User: The target is a GAF domain-containing protein from an uncultured Roseobacter species.

Target sequence: MTYEPQPVSDRDPIPALQQIREALDCTAVFLSHAGQAQHVVAAEVGLDRLGAQPLKSLSEDSLPGAVRAMNYPMVIDNVHAHPAVADRALCLRQGICGYLGVPVMCAGTGACCGTLSAVTGRPRHWSMQDTGLLLACAARFGRSGSLAWSGLPQGRTRS

Starting minibinder: MKDFSDEALRILAQAVLANYAKENGGSYYINYEKVFDSLDPDDLKELVEEYKEDFKKVIELLDD

Co-folded model of the target and the binder:
């Protein structure tokens, strides 16, 4: 049997998700999309730090599912302060408190093909800049299927 | 005066509207699509200009 090494593709979303997590200073960031019956977590960084077992799939009643259904940003400083939301947080496992999620719009179709989510294990005040940054990152995901924003001009989250 | 692309303007306006709704009602369940679609482009530009300094990093990211 012959083995031949293959070049590794630079289209891995993980480095970009790590940069988003650092820029937002949050616990975890993940990219998900709608499967046939469930919302699938395609890539993530930091979910293990919420103290819960990782999930590869989510119900449509989850917070990312709600973002897709609304097709609009969902900005929640503390899910436990919102009874209508608290049950949805259980679909992401116990440990999520702050949630910022935005739709990913696929190039060429203009349809929502996924959700980009940032989460914290404690209450978090999400700023307009946080929401705008995540929306811009999601737009880049939708345009290319990979993130070219690794050339972001700065590595800090100061205003 | 620097003009934003239509995509950039919509992104920034969505961020402002989403955070404004959070700060003023605490409700995550608002039909933002109806509210957003009711704003004319000049209102969107004025809204983004009001918060321009808060969006400096985002504006840099949207430039290609």
């Amino acid at each position: 049997m012959t083995y031949e090494p293959q070049p590794v593709s630079d289209r891995d979303p993980i480095p970009a998700l790590q940069q988003i997590r650092e820029a937002l200073d949050c616990t975890a960031v993940f990219l998900s999309h709608a499967g046939q019956a469930q919302h699938v977590v395609a890539a993530e960084v930091g979910l293990d730090r919420l103290g819960a077992q990782p999930l590869k799939s989510l119900s449509e009643d989850s917070l990312p599912g709600a973002v897709r259904a609304m097709n609009y940003p969902m900005v929640i400083d503390n899910v436990h302060a919102h009874p209508a939301v608290a049950d949805r947080a259980l679909c992401l496992r116990q440990g999520i408190c702050g949630y910022l999620g935005v739709p990913v719009m696929c190039a060429g179709t203009g349809a929502c093909c996924g959700t980009l989510s940032a989460v914290t294990g404690r209450p978090r005040h999400w700023s307009m800049q946080d929401t705008g940054l995540l929306l811009a990152c999601a737009a880049r995901f939708g345009r290319s299927g990979s993130l070219a924003w690794s050339g972001l001009p700065q590595g800090r989250t100061r205003s | 005066m620097k003009d934003f692309s239509d995509e950039a303007l919509r992104i920034l306006a969505q961020a402002v509207l989403a955070n404004y709704a959070k700060e003023n009602g605490g409700s995550y369940y608002i039909n933002y699509e109806k509210v957003f679609d009711s704003l004319d482009p000049d209102d969107l530009k004025e809204l983004v200009e009001e918060y321009k300094e808060d969006f400096k990093k985002v504006i840099e990211l949207l430039d290609d």

Reply: All structures and outcomes here come from a structure prediction model's assessment of the interface, with nothing measured in a lab.

User: What does Phe55Gln do, in the binder's third helix?

Reply: Phe55 rests against the target's Met128 and Gln129. With glutamine, predicted affinity is far lower, and the model cannot place the binder reliably. A polar amide is probably a poor cover for the greasy methionine.

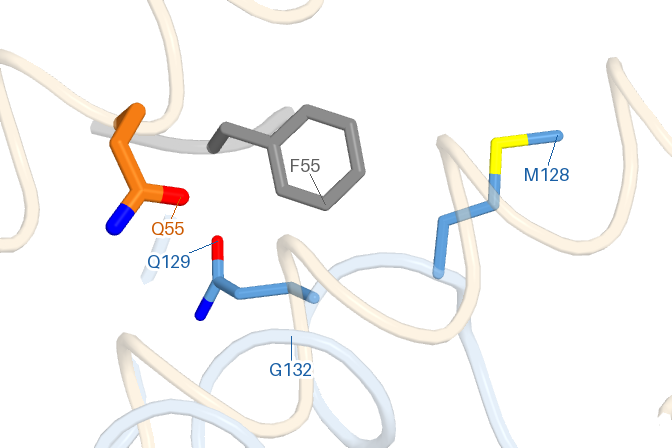
Phe55Gln overlaid on the earlier pose near Met128 and Gln129, with the old side chain gray, the new one orange and target residues blue. In every panel, a dashed line is a polar contact in that particular model; the description keeps to bonds found in a majority of the models.

User: How about Asn19Asp, Asp42Glu and Leu62Val together?

Reply: Asn19, in the first helix, touches the target's Met128 and hydrogen-bonds to Thr131 and the backbone of Trp126 and Ser127. Asp42 has no lasting contact, and Leu62 meets the target's Ala136. This candidate scores below the starting design. Val62 keeps its contact and Glu42 stays clear, but Asp19 loses the hydrogen bonds. Aspartate cannot donate them as asparagine does, making it a suspect among the three.

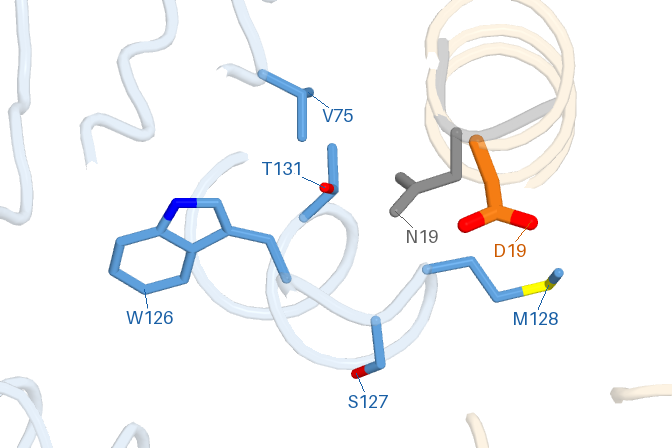
Asn19Asp beside the target's Trp126, Ser127, Met128 and Thr131.

User: And Phe55Met?

Reply: This again replaces the ring lying on the target's Met128 and Gln129. Predicted affinity increases, and the candidate becomes the baseline. Met55 touches only Met128, while the binder's Val16 also reaches that residue and its Lys57 gains a backbone hydrogen bond to Gln129. A flexible hydrophobic chain may let the helices settle more snugly.

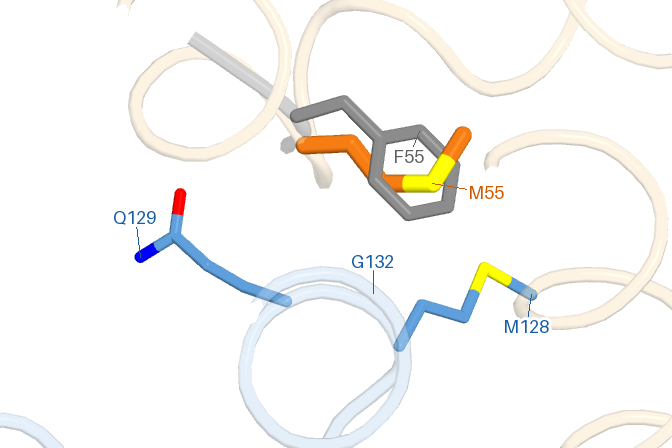
Phe55Met beside the target's Met128 and Gln129.

User: What about Tyr51Trp, one helical turn away?

Reply: Tyr51 also leans on the target's Met128. The calculation strongly disfavors tryptophan. It still touches Met128, so the contacts don't explain the drop, though the larger ring may be hard to accommodate.

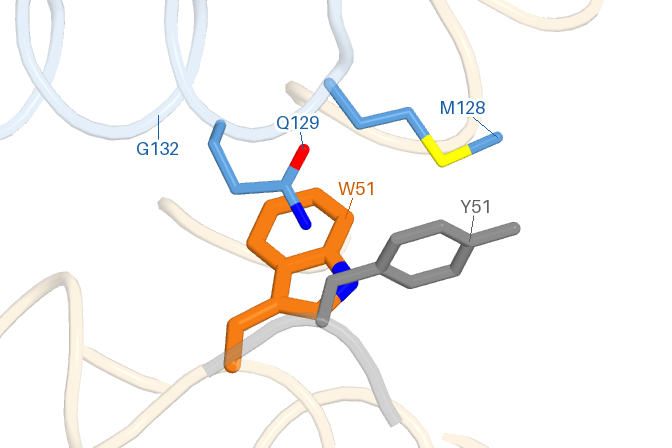
Tyr51Trp near the target's Met128, with the old binder overlaid on the new pose.

User: Suppose Asn19Asp comes with Lys22Glu and Tyr32Arg?

Reply: Asn19 makes its hydrogen bonds, while Lys22 touches the target's Val75, bonds to the Trp126 backbone and forms a salt bridge with Asp77. Tyr32, in the second helix, lies against the target's Tyr72 and Pro73. By the model, this candidate is much less likely to bind, and no trustworthy pose emerges. Added negative charge near Asp77 could repel it, but the three effects can't be separated.

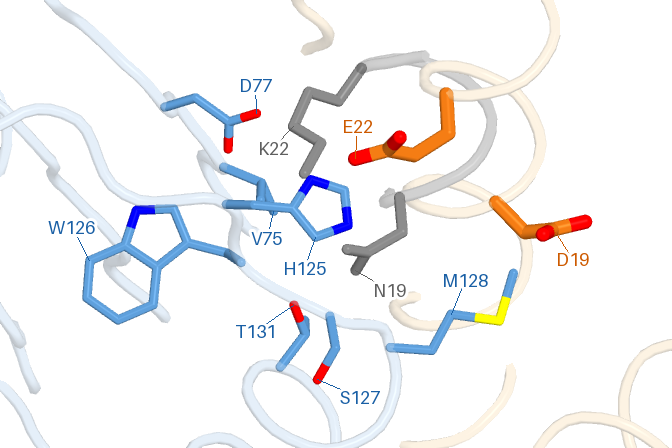
Lys22Glu and Asn19Asp overlaid on the earlier pose, near the target's Asp77, Trp126 and Thr131.

User: What happens with Glu33Asp?

Reply: Glu33, in the second helix, only grazes the target's Met70 and Tyr72. Predicted affinity is about the same, so the baseline stays. Asp33 touches and hydrogen-bonds to Tyr72, but such a bond may do little more than replace one to water.

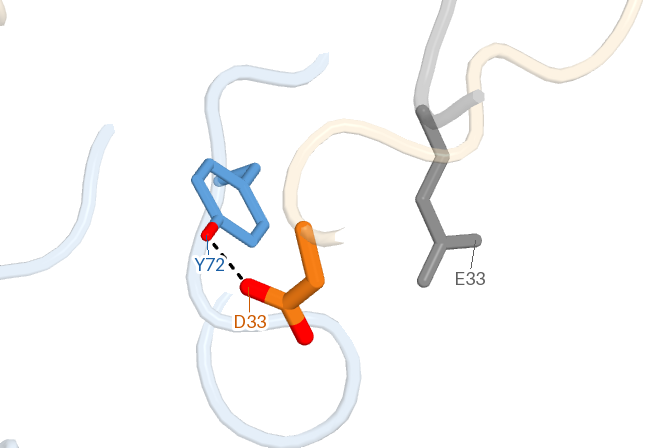
Glu33Asp near the target's Tyr72, with the old binder overlaid on the new pose.

User: And Tyr28Phe, in the loop after the first helix?

Reply: In the baseline, Tyr28 touches the target's His82 and makes a backbone hydrogen bond to Tyr72. The candidate scores roughly level and isn't carried forward. Phe28 lies against Met74 and His82, suggesting that the hydroxyl is dispensable.

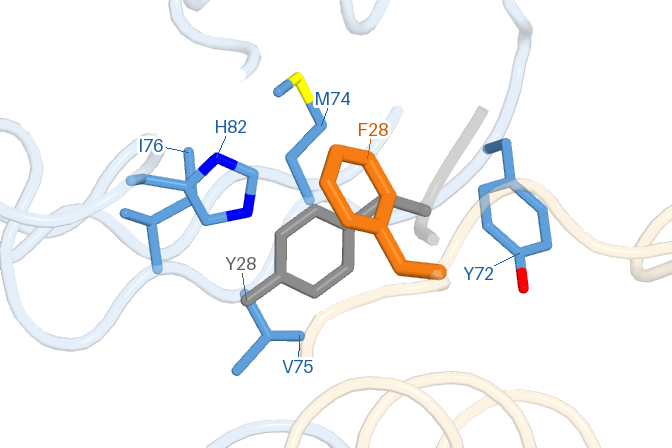
Tyr28Phe among the target's Tyr72, Met74 and His82.

User: What if Tyr28Pro, Tyr32Ala and Leu61Phe are combined?

Reply: Tyr28 meets the target's His82 and Tyr72, and Tyr32 its Tyr72 and Pro73. Leu61, late in the third helix, touches the target's Ala136 and Arg140, with a backbone hydrogen bond to the latter. The calculation favors this set, which becomes the baseline. Pro28 contacts Ile76 and His82, Ala32 keeps Tyr72, and Phe61 adds Cys137 and Leu152. Proline may stiffen the loop and phenylalanine may fill more space, but no single change can take the credit.

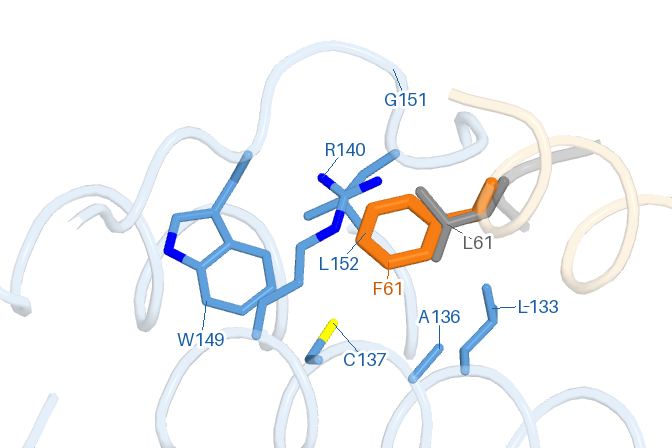
Leu61Phe among the target's Ala136, Cys137, Arg140 and Leu152.

User: How does Met55Ser fare?

Reply: Met55 sits against the target's Met128. With serine, predicted affinity decreases sharply. Ser55 hardly reaches Met128, and the binder's Lys57 loses its bond to Gln129. Together with the glutamine result, this suggests that the position needs a sizable nonpolar side chain.

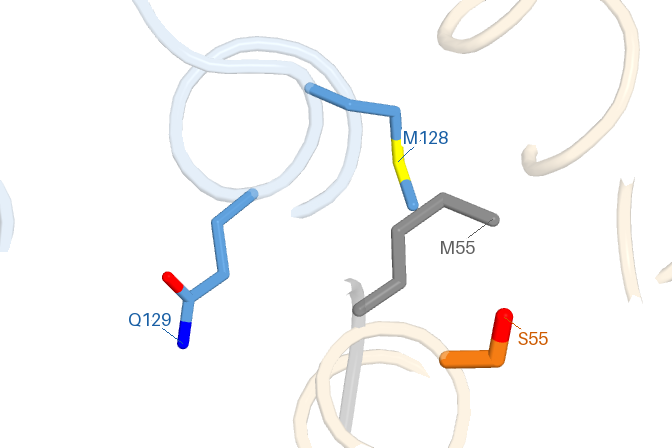
Met55Ser beside the target's Met128 and Gln129.

User: What about Asn31Thr, just before the second helix?

Reply: Asn31 makes no consistent contact with the target. The candidate scores above the baseline and replaces it. Thr31 only brushes the target's Met70 and Tyr72, but its neighbors engage: Tyr29 gains contact with Met70, while Ala32 touches Asn71 and forms a backbone-to-backbone hydrogen bond with Met70. The benefit is probably indirect, through the loop's shape.

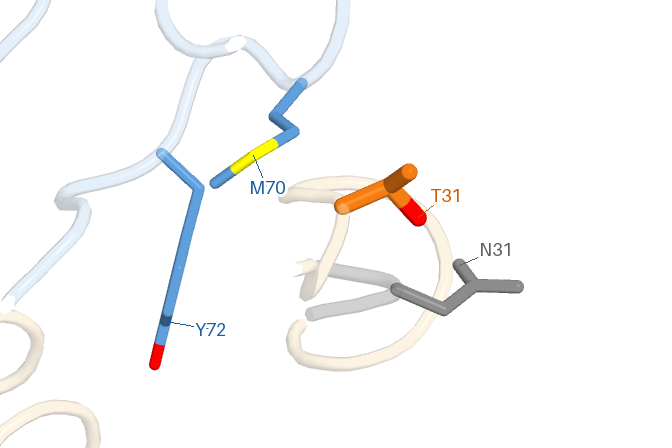
Asn31Thr near the target's Met70 and Tyr72.

User: And Ala18Gly, in the first helix?

Reply: Ala18 nestles against the target's Tyr72 and Pro73. Predicted affinity is lower with glycine, which loses both contacts and just skims Val75. Removing the methyl probably leaves a gap and may loosen the helix.

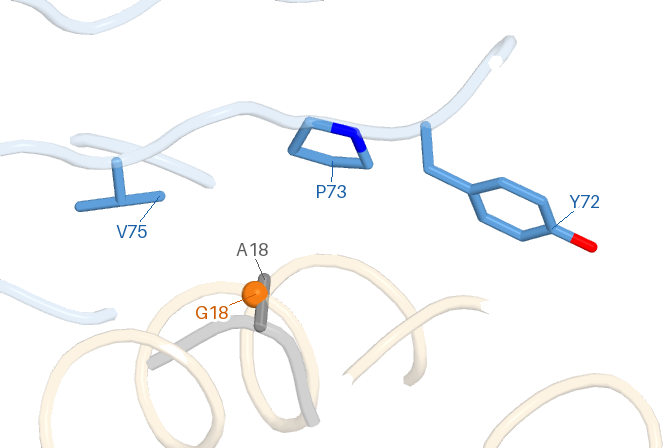
Ala18Gly near the target's Tyr72, Pro73 and Val75.

User: What do Phe4Tyr, Tyr29Ile and Met55Phe do together?

Reply: Phe4 has no regular target contact, and Met55 covers the target's Met128. The loop residue Tyr29 spans the target's Ala66, Met70, Met74 and Val85 and hydrogen-bonds to Arg88. The candidate scores far below the baseline. Tyr4 stays off the target, Phe55 touches Met128 and Gln129, and Ile29 keeps only the two methionines. Both the smaller footprint at 29 and the undoing of the earlier gain at 55 may contribute.

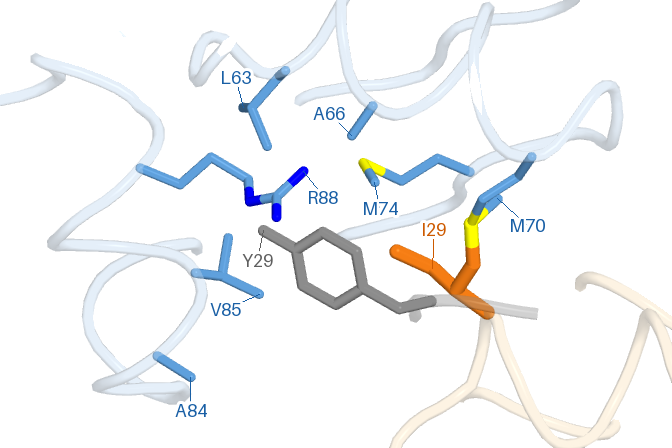
Tyr29Ile among the target's Ala66, Met70, Met74, Val85 and Arg88.

User: What about Tyr29Glu alone?

Reply: Tyr29 covers that largely nonpolar patch and bonds to the target's Arg88. Glutamate makes the binder less likely to bind, by the model. It forms a salt bridge with Arg88 but keeps only Val85 of the patch, and the binder's Ala32 loses its bond to Met70. The charge pair apparently cannot make up for the ring.

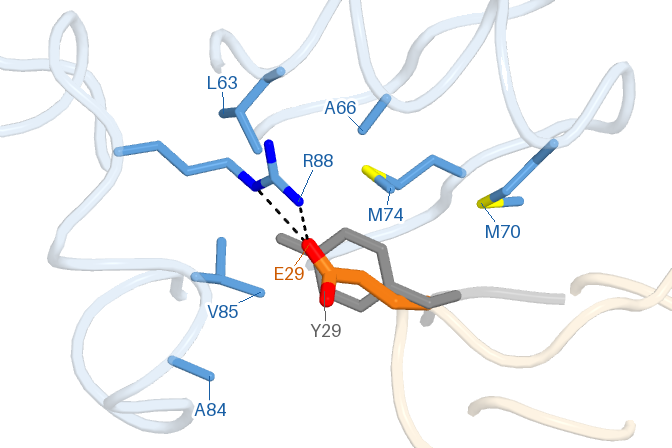
Tyr29Glu among the target's Met70, Met74, Val85 and Arg88.

User: And Phe61Trp?

Reply: Phe61 lies against the target's Ala136, Cys137 and Arg140. Predicted affinity drops steeply. Trp61 keeps those partners and adds Trp149, Leu152 and Pro153, yet far away the binder's Ala32 loses Met70 and Asn71, and its Val35 loses Tyr72. The bulkier ring may shift the whole binder, so extra local contact needn't help.

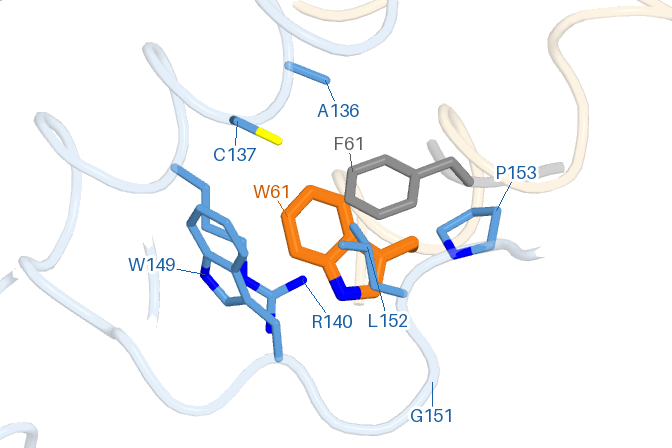
Phe61Trp among the target's Ala136, Cys137, Arg140, Trp149, Leu152 and Pro153.

User: How about Asn19Asp with Ile30Ala and Met55Phe?

Reply: Asn19 bonds to the target's Trp126, Ser127 and Thr131, Ile30 in the loop touches its Tyr72, and Met55 meets its Met128. This combination is heavily disfavored by the calculation. Asp19 loses the bonds, Ala30 scarcely reaches Met70 and Tyr72, and Phe55 spreads over Met128, Gln129 and Gly132. Any of the three could share the blame.

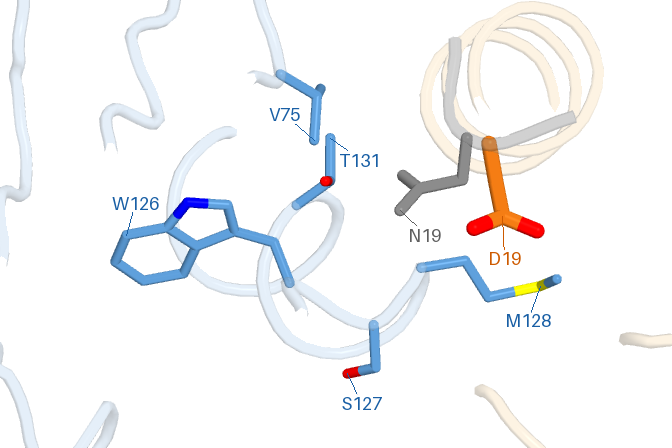
Asn19Asp next to the target's Trp126, Ser127 and Thr131.

User: What does Lys57Asn do?

Reply: Lys57, in the third helix, lies along the target's Gln129 and makes a backbone hydrogen bond to it. Predicted affinity is much lower. Asn57 makes only glancing contact, and the binder's Asp54 bonds to Gln129 instead. Lysine's longer chain and greater liking for helices may both matter.

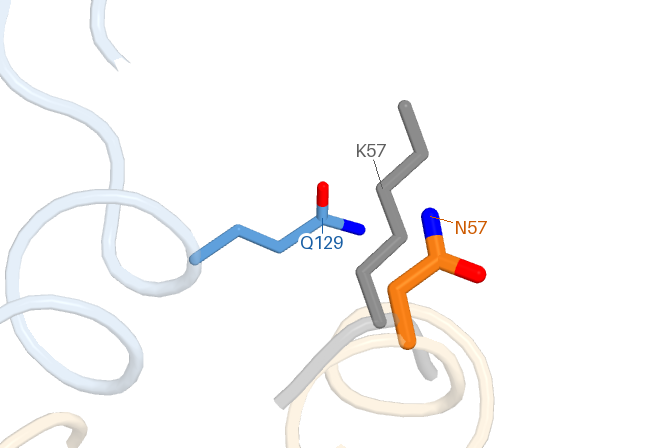
Lys57Asn beside the target's Gln129.

User: And Asn19Asp, Tyr29Thr and Lys57Pro together?

Reply: Asn19 holds the target's Trp126, Ser127 and Thr131, Tyr29 covers the patch around its Met70, and Lys57 meets its Gln129. The candidate scores well below the baseline. Asp19 retains only Met128, Thr29 only Met74, and Pro57 no stable contact. Proline may also bend the helix, though each change's share is unknown.

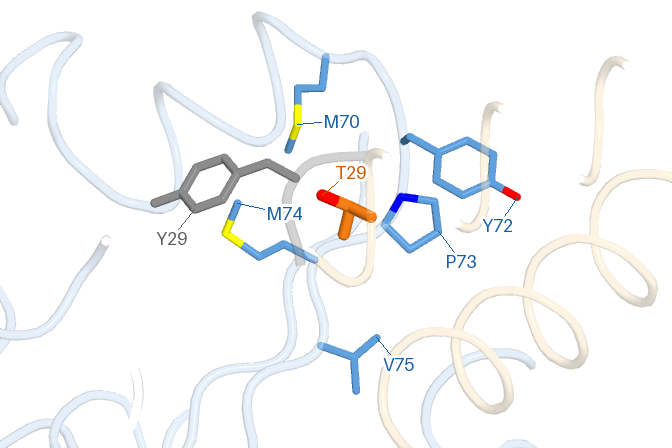
Tyr29Thr near the target's Met70 and Met74, with the old binder overlaid on the new pose.

User: What about Val58Tyr?

Reply: Val58, in the third helix, fits against the target's Gln129, Gly132 and Leu133. With tyrosine the design is far less likely to bind, by the model. Tyr58 keeps only Leu133, and the binder's Ile30 and Ala32 lose contacts elsewhere. The shallow space over Gly132 probably cannot hold a large ring.

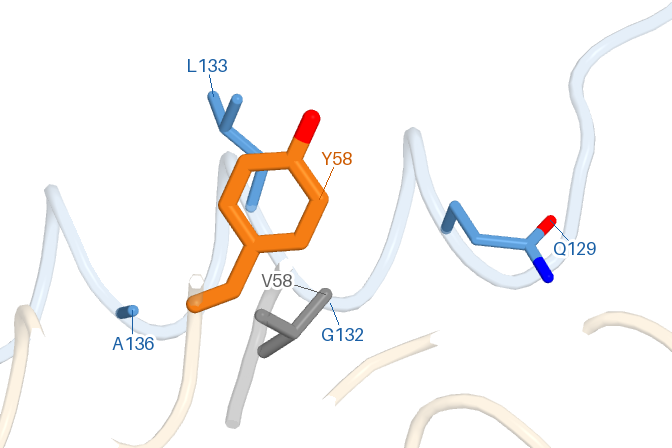
Val58Tyr beside the target's Gln129, Gly132 and Leu133.

User: And Ile11Val, Asn19Asp and Val58Ile?

Reply: Ile11, in the first helix, touches the target's Leu135, Asn19 makes its hydrogen bonds, and Val58 sits over the target's Gly132. Predicted affinity decreases greatly. Val11 and Ile58 keep the same partners, whereas Asp19 again loses its bonds. That points toward Asn19Asp, although it never appears alone and the size changes could also matter.

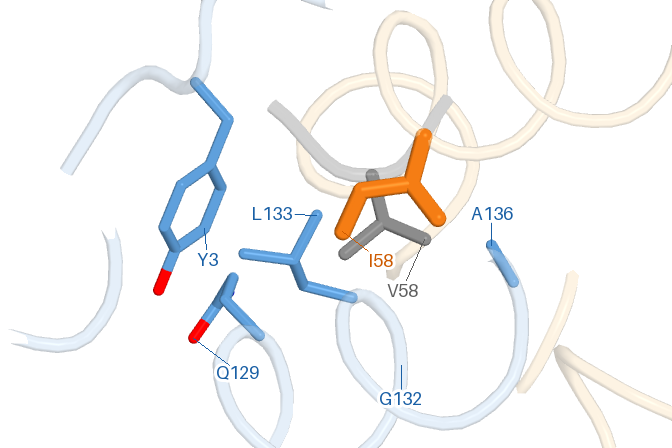
Val58Ile beside the target's Gln129, Gly132 and Leu133.

User: Which design comes out best overall?

Reply: The baseline carrying Phe55Met, Tyr28Pro, Tyr32Ala, Leu61Phe and Asn31Thr. Its predicted affinity is far higher than the starting design's, and its interface is modelled with confidence.

Final sequence: MKDFSDEALRILAQAVLANYAKENGGSPYITAEKVFDSLDPDDLKELVEEYKEDMKKVIEFLDD

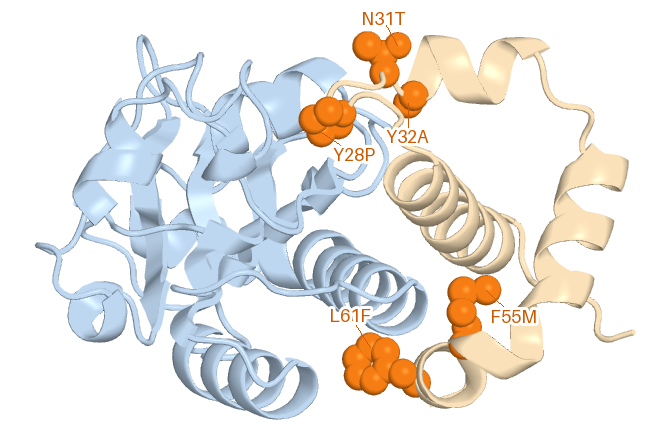
The final complex, with the target pale blue, the binder pale orange and side chains that differ from the start as orange spheres.

User: What does this target want from a binder?

Reply: The predictions favor closely sized side chains along the target helix running from Met128 to Arg140. On the binder, that means Tyr51 and a flexible, nonpolar Met55 against Met128, a long Lys57 beside Gln129, and a compact Val58 over Gly132. Phe61 suits the area by Ala136, though it arrives with other changes.

In the binder's first helix, they favor Ala18's methyl against the target's Tyr72 and Pro73. Less directly, they support a hydrogen-bond donor at 19 and a positive residue at 22 facing the target's Asp77. In the loop, they favor an aromatic Tyr29 across the target's Met70 and Met74, and Thr31, which seems to bring the binder's backbone up to Met70. Binder positions 28 and 33 tolerate conservative changes.

The predictions argue against larger rings at 51, 58 and 61, polar residues at 55, glycine at 18, glutamate at 29, asparagine at 57 and probably aspartate at 19.